# Side-chain changes in a nanobody designed against a bacterial plasmid stabilization protein

The nanobody covers a largely hydrophobic patch of β-strands on a bacterial plasmid stabilization system protein, bordered by a polar loop, a helix and the C-terminal tail. No experiment was performed; all structures and effects on binding are computed.

Target sequence: MKYQVKPIKPRLSEYLNRYNLFEKWEKAKNFLANDLSHPSLNFEKIILKSTVFYSFRIDKKYRGICVLNKGRMEIILFTNHYK

Starting nanobody: QVQLQESGGGLVQAGGSLRLSCAASGRTFFLLNMGWFRQAPGKEREFVAAINIYGDSTYDADSVKGRFAISRDNAKNTVYLQMNSLKPEDTAVYYCAAILNDNLVTPASNYDYWGQGTQVTVSS

This is the structural model for those sequences.
């Protein structure tokens, strides 16, 4: 299944710039659009209060969190505190 | 799902300072906006302060603005309330609360997860 990754919001672009993650994000975004099962993503489901989120790896420290809806993916945040 | 536990309450003289902590369990802290509320005997629970998931936007109630500061440490799954220039009218049980929402909100009814509360007593 393919997902259209929505453009990330300015706050998220600022995060990527601050931590020098843009190149790693672009690589992860390519996997998200083409192969959610790729091992480097470590794509995981999170359920909180009936809402389904997914986490994915950007590098060994950083992950993105997203939601899926009808073939679209929205990135809601990046974090280095996923545990 | 999410359990919240406050600490750091106690008895303090007017003009003093106190820092409250709220430890969150579970691995979803990073998804939660956090807030502090307080309730004095015989009064409604009132909003004190809120902080977004990033820690870069806060909102303080007018009654505490300039005296209290909310902050969060995502590495420790903890939110703090630094209380300075304490007054007897700050005496209350203080509650940590959490919500899954994009925006900072103030009504207590909007918050989904609550701690047990910690007593703060300010003597004059």
């Amino acid at each position: 299944m393919k997902y259209q990754v929505k453009p990330i919001k300015p706050r998220l672009s600022e995060y990527l710039n601050r931590y020098n993650l843009f190149e790693k994000w672009e690589k992860a975004k390519n996997f998200l659009a083409n192969d959610l099962s790729h091992p480097s993503l470590n794509f995981e489901k999170i359920i909180l209060k009936s809402t389904v989120f997914y986490s994915f790896r950007i590098d060994k420290k950083y992950r993105g969190i997203c939601v899926l809806n009808k073939g679209r993916m929205e990135i809601i945040l990046f974090t280095n505190h996923y545990k | 799902q999410v359990q919240l536990q406050e600490s750091g309450g106690g008895l303090v003289q007017a003009g003093g300072s106190l820092r409250l902590s709220c430890a969150a369990s579970g691995r979803t802290f990073f998804l939660l906006n956090m807030g502090w509320f307080r309730q004095a005997p015989g009064k409604e629970r009132e909003f004190v302060a809120a902080i977004n998931i990033y820690g870069d936007s806060t909102y303080d109630a007018d009654s505490v603005k300039g005296r209290f500061a909310i902050s969060r440490d995502n590495a420790k799954n903890t939110v703090y309330l630094q209380m300075n220039s304490l007054k007897p009218e700050d005496t209350a049980v203080y509650y940590c609360a959490a919500i899954l929402n994009d925006n900072l909100v103030t009504p207590a009814s909007n918050y989904d997860y609550w701690g047990q509360g910690t007593q703060v007593t300010v003597s004059s």

Numbering is sequential along each chain, not by an antibody scheme. Changed residues always belong to the nanobody, and their contact partners to the target.

Initially, CDR1 residues Phe30 and Leu31 cover the strands and adjoining Leu48 of the target. In CDR2, Tyr54 reaches target Arg11 on the helix, while CDR3 approaches the loop at Leu48 and Lys49. Each mutant is built from and compared with the reference, the best design up to that point.

## Leu100→Glu/Asp112→Ser

With Leu100→Glu/Asp112→Ser, the complex is predicted to form more readily. Leu100 touches target Leu48 and Phe53, whereas Glu100 hydrogen-bonds to the backbone of Lys49, Ser50 and Thr51 and to the latter two side chains. A carboxylate suits such a cluster of amide and hydroxyl donors, which may outweigh Ser112 replacing a salt bridge to target Lys49 with a backbone hydrogen bond. This mutant becomes the reference.

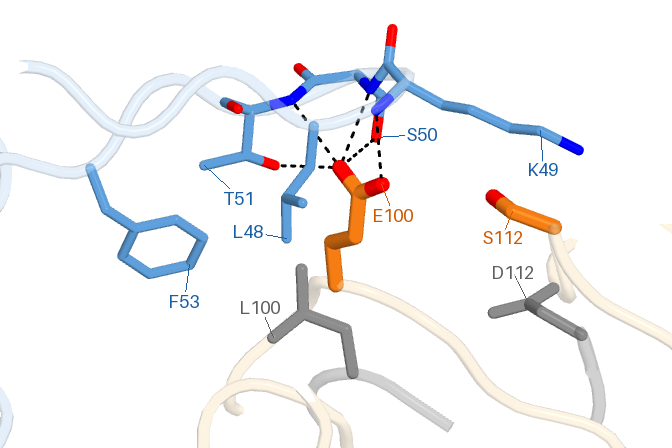
Leu100→Glu/Asp112→Ser beside target Leu48 to Thr51 and Phe53, with old side chains gray, new ones orange and target residues blue. The close-ups each come from a single predicted structure, whose polar contacts are dashed; the description keeps to bonds found in a majority of the models.

## Ser112→Arg/Tyr113→Asn

The predicted outcome of Ser112→Arg/Tyr113→Asn is a large loss of affinity. Both original CDR3 residues contact target Lys49, and the mutant cannot be placed reliably. Removing an aromatic ring and adding positive charge beside a lysine could each contribute.

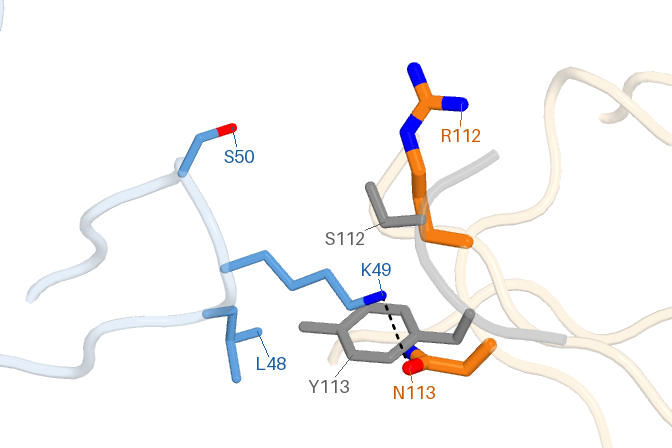
Ser112→Arg/Tyr113→Asn near target Leu48, Lys49 and Ser50.

## Leu31→Ser/Tyr54→Asp

For Leu31→Ser/Tyr54→Asp, predicted affinity falls sharply. In the reference, Leu31 rests against target Ile46, Leu48, Phe53 and Ile65, while Tyr54 touches Arg11 and hydrogen-bonds to the Ile76 backbone. The mutant's binding mode is uncertain, but small polar residues probably cover these sites poorly.

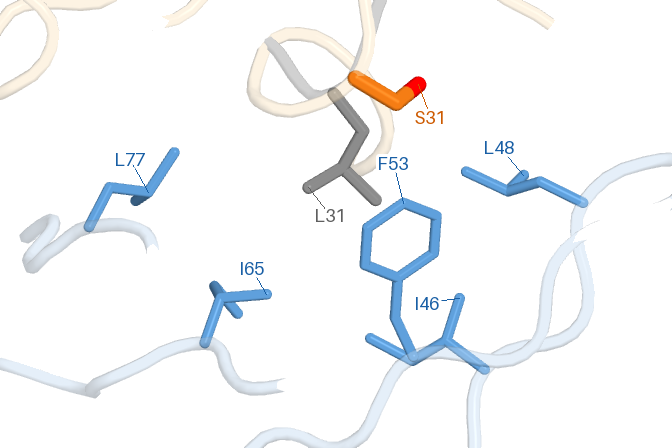
Leu31→Ser among target Ile46, Leu48, Phe53, Ile65 and Leu77.

## Ile53→Asp/Tyr54→Thr

For Ile53→Asp/Tyr54→Thr, the computed verdict is a large loss. Ile53 only grazes target Ile76 and Leu77, but aspartate would put a charge beside them, and threonine lacks tyrosine's reach. No dependable complex emerges to distinguish these effects.

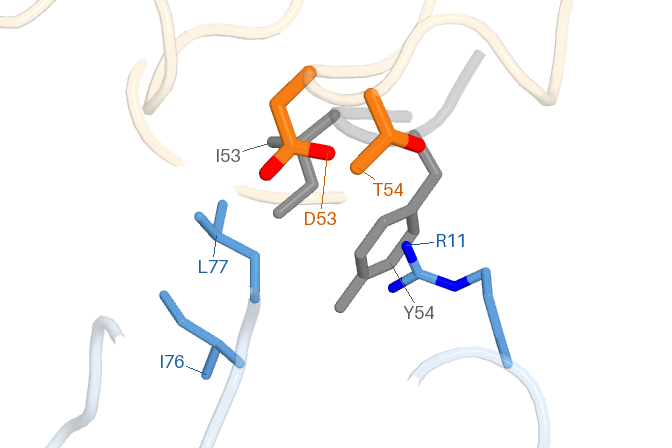
Ile53→Asp/Tyr54→Thr near target Arg11, Ile76 and Leu77.

## Leu31→Arg/Tyr54→Phe

In the Leu31→Arg/Tyr54→Phe mutant, predicted recognition of the target is much poorer. Its orientation is unresolved. Arginine would bring charge into the hydrophobic patch, and phenylalanine has no hydroxyl to offer the target's Ile76 backbone.

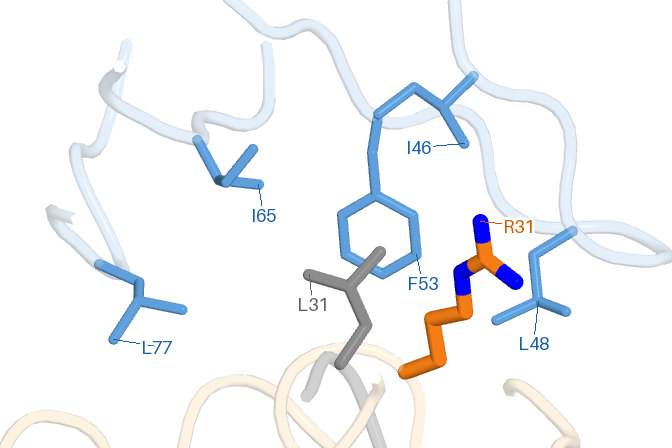
Leu31→Arg among target Ile46, Leu48, Phe53, Ile65 and Leu77.

## Asn33→Ala/Glu100→Leu

The Asn33→Ala/Glu100→Leu mutant is expected to bind less tightly than the reference. Its placement is uncertain, but leucine cannot reproduce the hydrogen bonds of Glu100 to the target loop. Asn33 in CDR1 has no stable target contact, so contacts say nothing about its contribution.

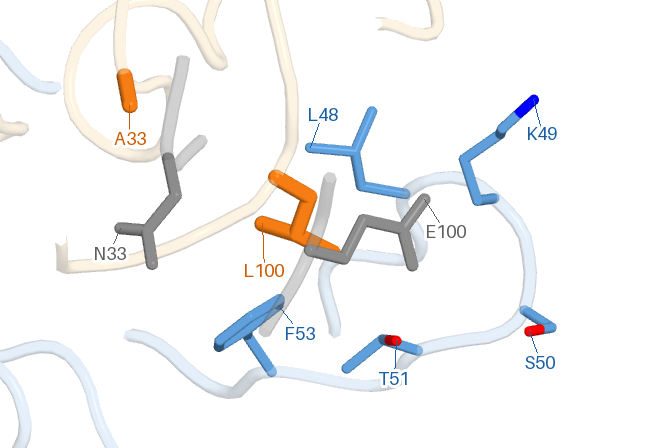
Asn33→Ala/Glu100→Leu with target Leu48 to Thr51 and Phe53.

## Tyr54→Gly/Tyr113→Phe

With Tyr54→Gly/Tyr113→Phe, the complex is predicted to form far less readily. No reliable arrangement is found. Phe113 retains a ring that could meet target Lys49, whereas Gly54 removes the whole side chain facing Arg11 and Ile76, making it the likelier cause.

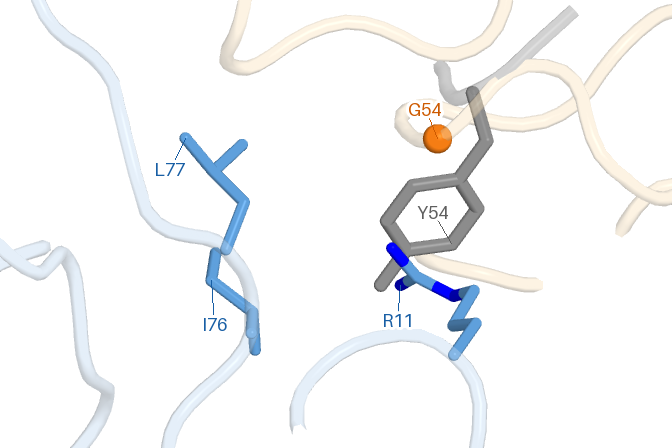
Tyr54→Gly near target Arg11, Ile76 and Leu77.

## Leu32→Pro/Glu100→Arg

The predicted outcome of Leu32→Pro/Glu100→Arg is a large loss of affinity. The mutant has no well-defined binding mode. Leu32 only brushes target Leu48, but proline may distort CDR1, and Arg100 puts a hydrogen-bond donor where the target loop appears to need an acceptor.

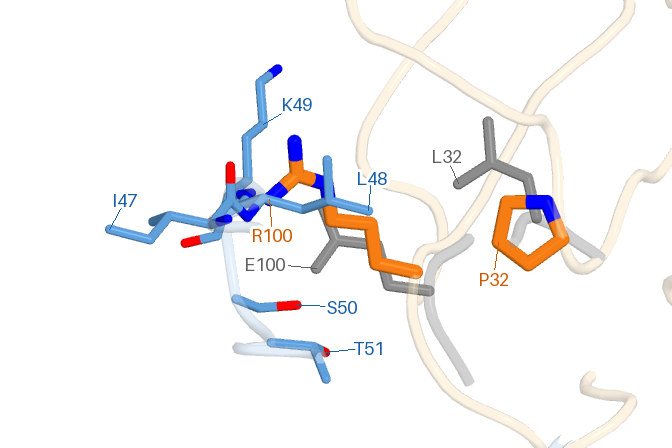
Leu32→Pro/Glu100→Arg, overlaid on the earlier design's pose, beside target Ile47 to Thr51.

## Thr28→Phe/Tyr54→Trp

For Thr28→Phe/Tyr54→Trp, predicted affinity rises. Thr28 in CDR1 touches only target Leu48, while Phe28 also reaches Ile46. Trp54 keeps the Arg11 contact without the hydrogen bond to Ile76, and Leu31 loses its contact with target Leu48. The larger aromatic surfaces may compensate, though neither change is isolated. This mutant becomes the reference.

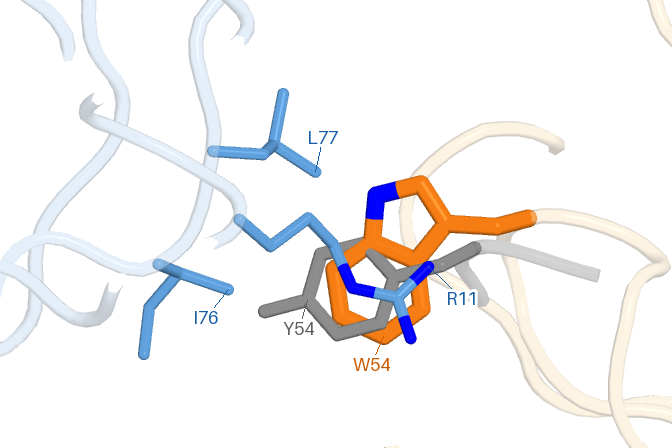
Tyr54→Trp near target Arg11, Ile76 and Leu77.

## Leu31→Tyr/Trp54→Tyr

For Leu31→Tyr/Trp54→Tyr, the computed verdict is a large loss. The mutant cannot be positioned with confidence. Earlier references accommodate Tyr54, so suspicion falls mainly on Tyr31, which may be too bulky where leucine meets target Phe53 and Ile65.

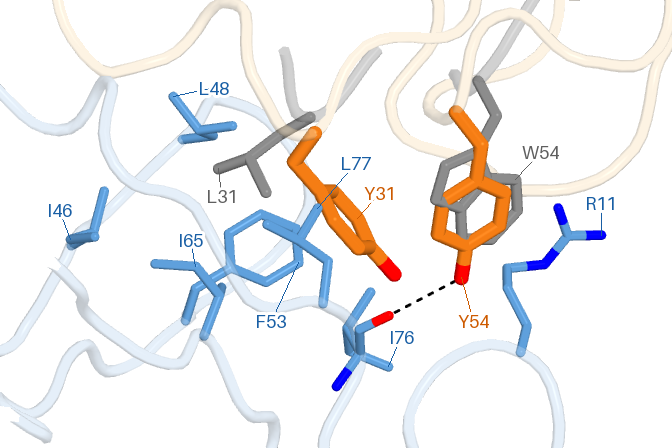
Leu31→Tyr/Trp54→Tyr with target Arg11, Ile46, Phe53, Ile65 and Ile76.

## Arg27→Pro/Phe28→Leu

In the Arg27→Pro/Phe28→Leu mutant, predicted recognition is much poorer. Leu28 still touches target Ile46 and Leu48, but Pro27 loses the hydrogen bond from Arg27 to the backbone of target Lys83. These modest differences do not fully explain the loss; proline may also constrain CDR1.

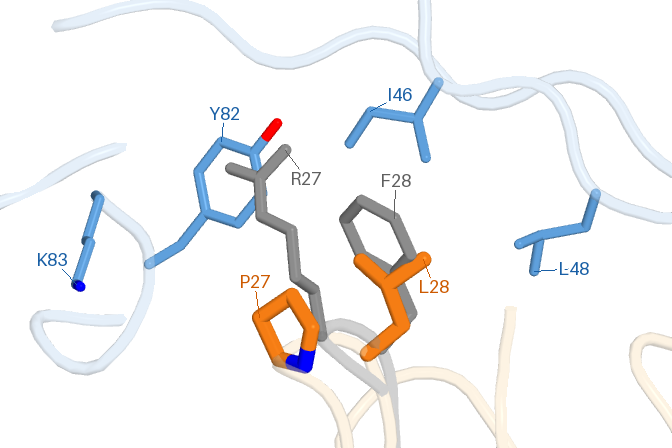
Arg27→Pro/Phe28→Leu near target Ile46, Leu48, Tyr82 and Lys83.

## Leu31→Ile/Ile53→Arg

The Leu31→Ile/Ile53→Arg mutant is expected to bind far more tightly than the reference. Ile31 keeps the contact with target Phe53 and exchanges Ile65 for Ile46 and Leu48. Whereas Ile53 skims target Leu77, Arg53 lies against both Ile76 and Leu77, presumably through its long aliphatic stem.

Trp54 now contacts target Ile76 and hydrogen-bonds to its backbone, and Phe30 reaches target His81, suggesting that both nanobody loops seat better. This mutant becomes the reference.

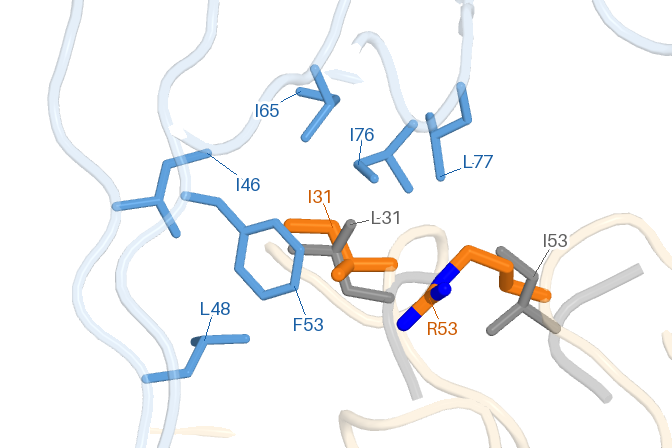
Leu31→Ile/Ile53→Arg against target Ile46, Leu48, Phe53, Ile65, Ile76 and Leu77.

## Trp54→Phe/Glu100→Leu

With Trp54→Phe/Glu100→Leu, the complex is predicted to form far less readily. Phe54 touches target Arg11 and Leu77 but loses the hydrogen bond to Ile76. Leu100 exchanges the loop hydrogen bonds for nonpolar contact with target Leu48 and Phe53, and Ser112 loses its bond to Lys49. Hydrophobic contact apparently cannot replace these polar anchors.

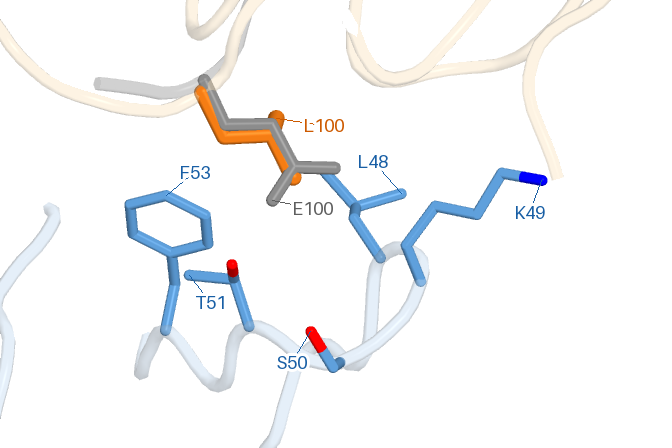
Glu100→Leu beside target Leu48 to Thr51 and Phe53.

## Arg53→Asn/Ser112→Arg

The predicted outcome of Arg53→Asn/Ser112→Arg is a large loss of affinity. Arg112 keeps the target Lys49 contacts and adds a hydrogen bond to Ser50, but the shorter Asn53 loses Ile76 and scarcely reaches Leu77. Trp54 shifts from target Ile76 toward Leu12, Tyr15 and Leu77, suggesting that Arg53 helps position it.

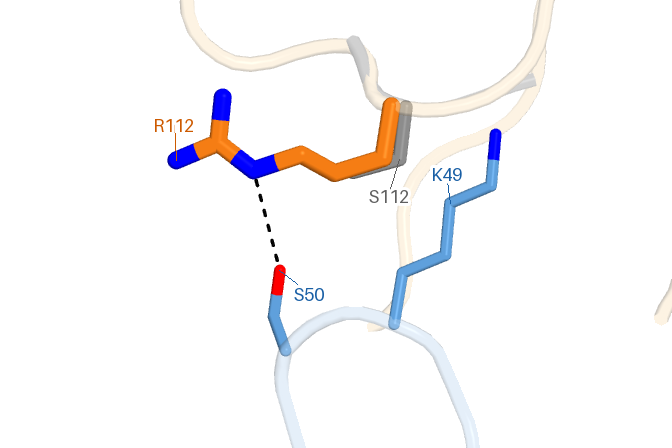
Ser112→Arg beside target Lys49 and Ser50.

## Leu32→Ile/Glu100→Asn

For Leu32→Ile/Glu100→Asn, predicted affinity falls sharply. Position 32 remains marginal to target Leu48. Asn100 hydrogen-bonds to target Thr51 and the Leu48 backbone but misses the backbone from Lys49 to Thr51, and Ser112 loses its bond to Lys49. A shorter, neutral side chain seems an inadequate substitute for glutamate.

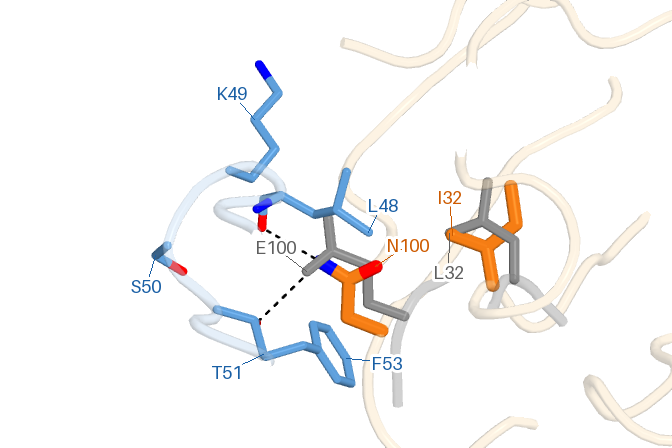
Leu32→Ile/Glu100→Asn near target Leu48 to Thr51 and Phe53.

## Phe28→Thr/Glu100→Leu

For Phe28→Thr/Glu100→Leu, the computed verdict is a large loss. Both changes restore starting residues: Thr28 no longer reaches target Ile46, and Leu100 touches the loop without hydrogen bonding. Phe30, Ile31 and Arg53 also lose contact with target His81, Ile46 and Ile76, respectively, suggesting a wider loosening.

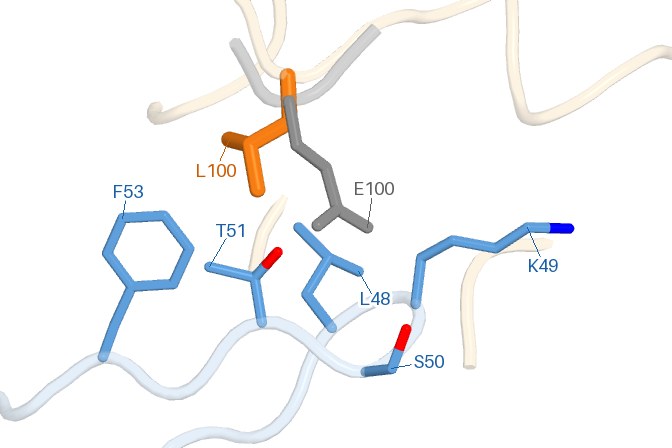
Glu100→Leu with target Leu48 to Thr51 and Phe53.

## Phe30→Leu/Arg53→Tyr

In the Phe30→Leu/Arg53→Tyr mutant, predicted recognition is much poorer. No trustworthy pose is obtained. Phe30 spans target Ile65, Leu77, Thr79, His81 and Tyr82, a site leucine may underfill, and a rigid tyrosine may not follow Arg53 along Ile76 and Leu77.

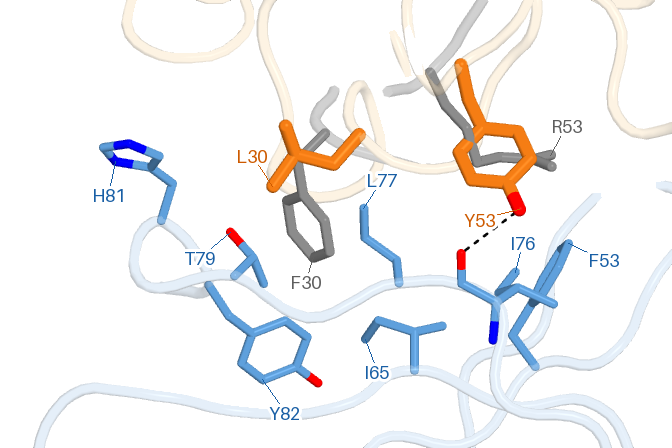
Phe30→Leu/Arg53→Tyr near target Ile65, Ile76, Leu77, Thr79, His81 and Tyr82.

## Phe30→Leu/Ile31→Tyr

The Phe30→Leu/Ile31→Tyr mutant is expected to bind less tightly than the reference. Leu30 makes only glancing contact with target Leu77 and Thr79, and Arg53 loses Leu77. Tyr31 sits against target Ile46, Phe53 and Ile65 but gives up Leu48. Its ring may fit here because the neighboring side chain is smaller.

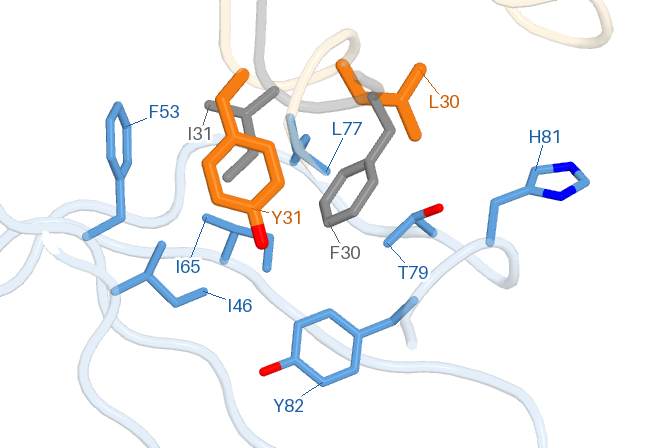
Phe30→Leu/Ile31→Tyr among target Ile46, Phe53, Ile65, Leu77, Thr79, His81 and Tyr82.

## Arg53→Asp/Ser112→Asn

With Arg53→Asp/Ser112→Asn, the complex is predicted to form far less readily. Asp53 gains a salt bridge with target Arg11, and Asn112 a hydrogen bond to Ser50. However, position 53 and Trp54 both leave target Ile76, and Ile31 loses Leu48. As with Asn53, Trp54 moves toward target Leu12 and Tyr15, and the new polar contacts apparently do not compensate.

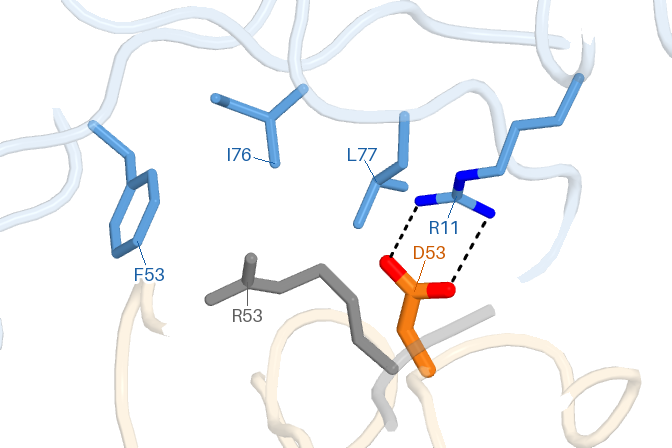
Arg53→Asp near target Arg11, Phe53, Ile76 and Leu77.

## Overall design and target preferences

The best design carries Thr28→Phe/Leu31→Ile/Ile53→Arg/Tyr54→Trp/Leu100→Glu/Asp112→Ser. Its interface is confidently modelled, and it is predicted to bind far better than the starting nanobody.

Final nanobody: QVQLQESGGGLVQAGGSLRLSCAASGRFFFILNMGWFRQAPGKEREFVAAINRWGDSTYDADSVKGRFAISRDNAKNTVYLQMNSLKPEDTAVYYCAAIENDNLVTPASNYSYWGQGTQVTVSS

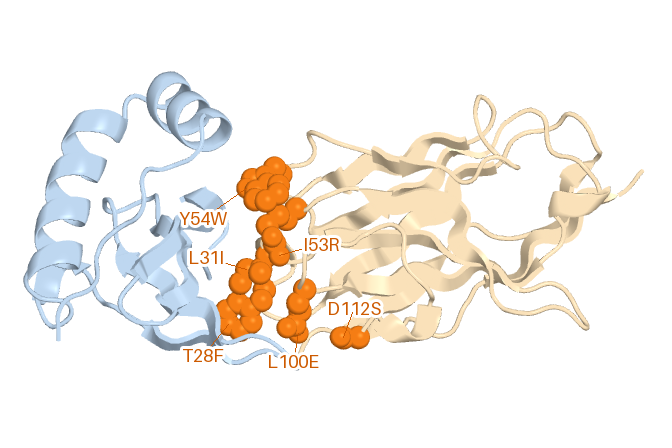
The final complex, with the target pale blue, the nanobody pale orange and side chains that differ from the start as orange spheres.

Because all changes are paired, individual preferences remain inferences. In CDR1, the predictions favor hydrophobic coverage: Phe28 and the branched Ile31 over target Ile46 and Leu48, and the aromatic Phe30 between the strands and the tail.

In CDR2, they favor the long Arg53 along target Ile76 and Leu77, and Trp54 as a large ring able to donate a hydrogen bond to the Ile76 backbone. Asp56, never varied, forms a salt bridge with target Arg11. In CDR3, they favor the Glu100 carboxylate against the target loop from Lys49 to Thr51, with the small Ser112 and aromatic Tyr113 holding Lys49.

The predictions disfavor polar or charged residues at nanobody position 31, smaller side chains at 28, 30 and 54, short polar ones at 53, proline at 27 or 32, and replacement of Glu100. They also give no support to adding a salt bridge or hydrogen bond at the cost of packing against target Ile76.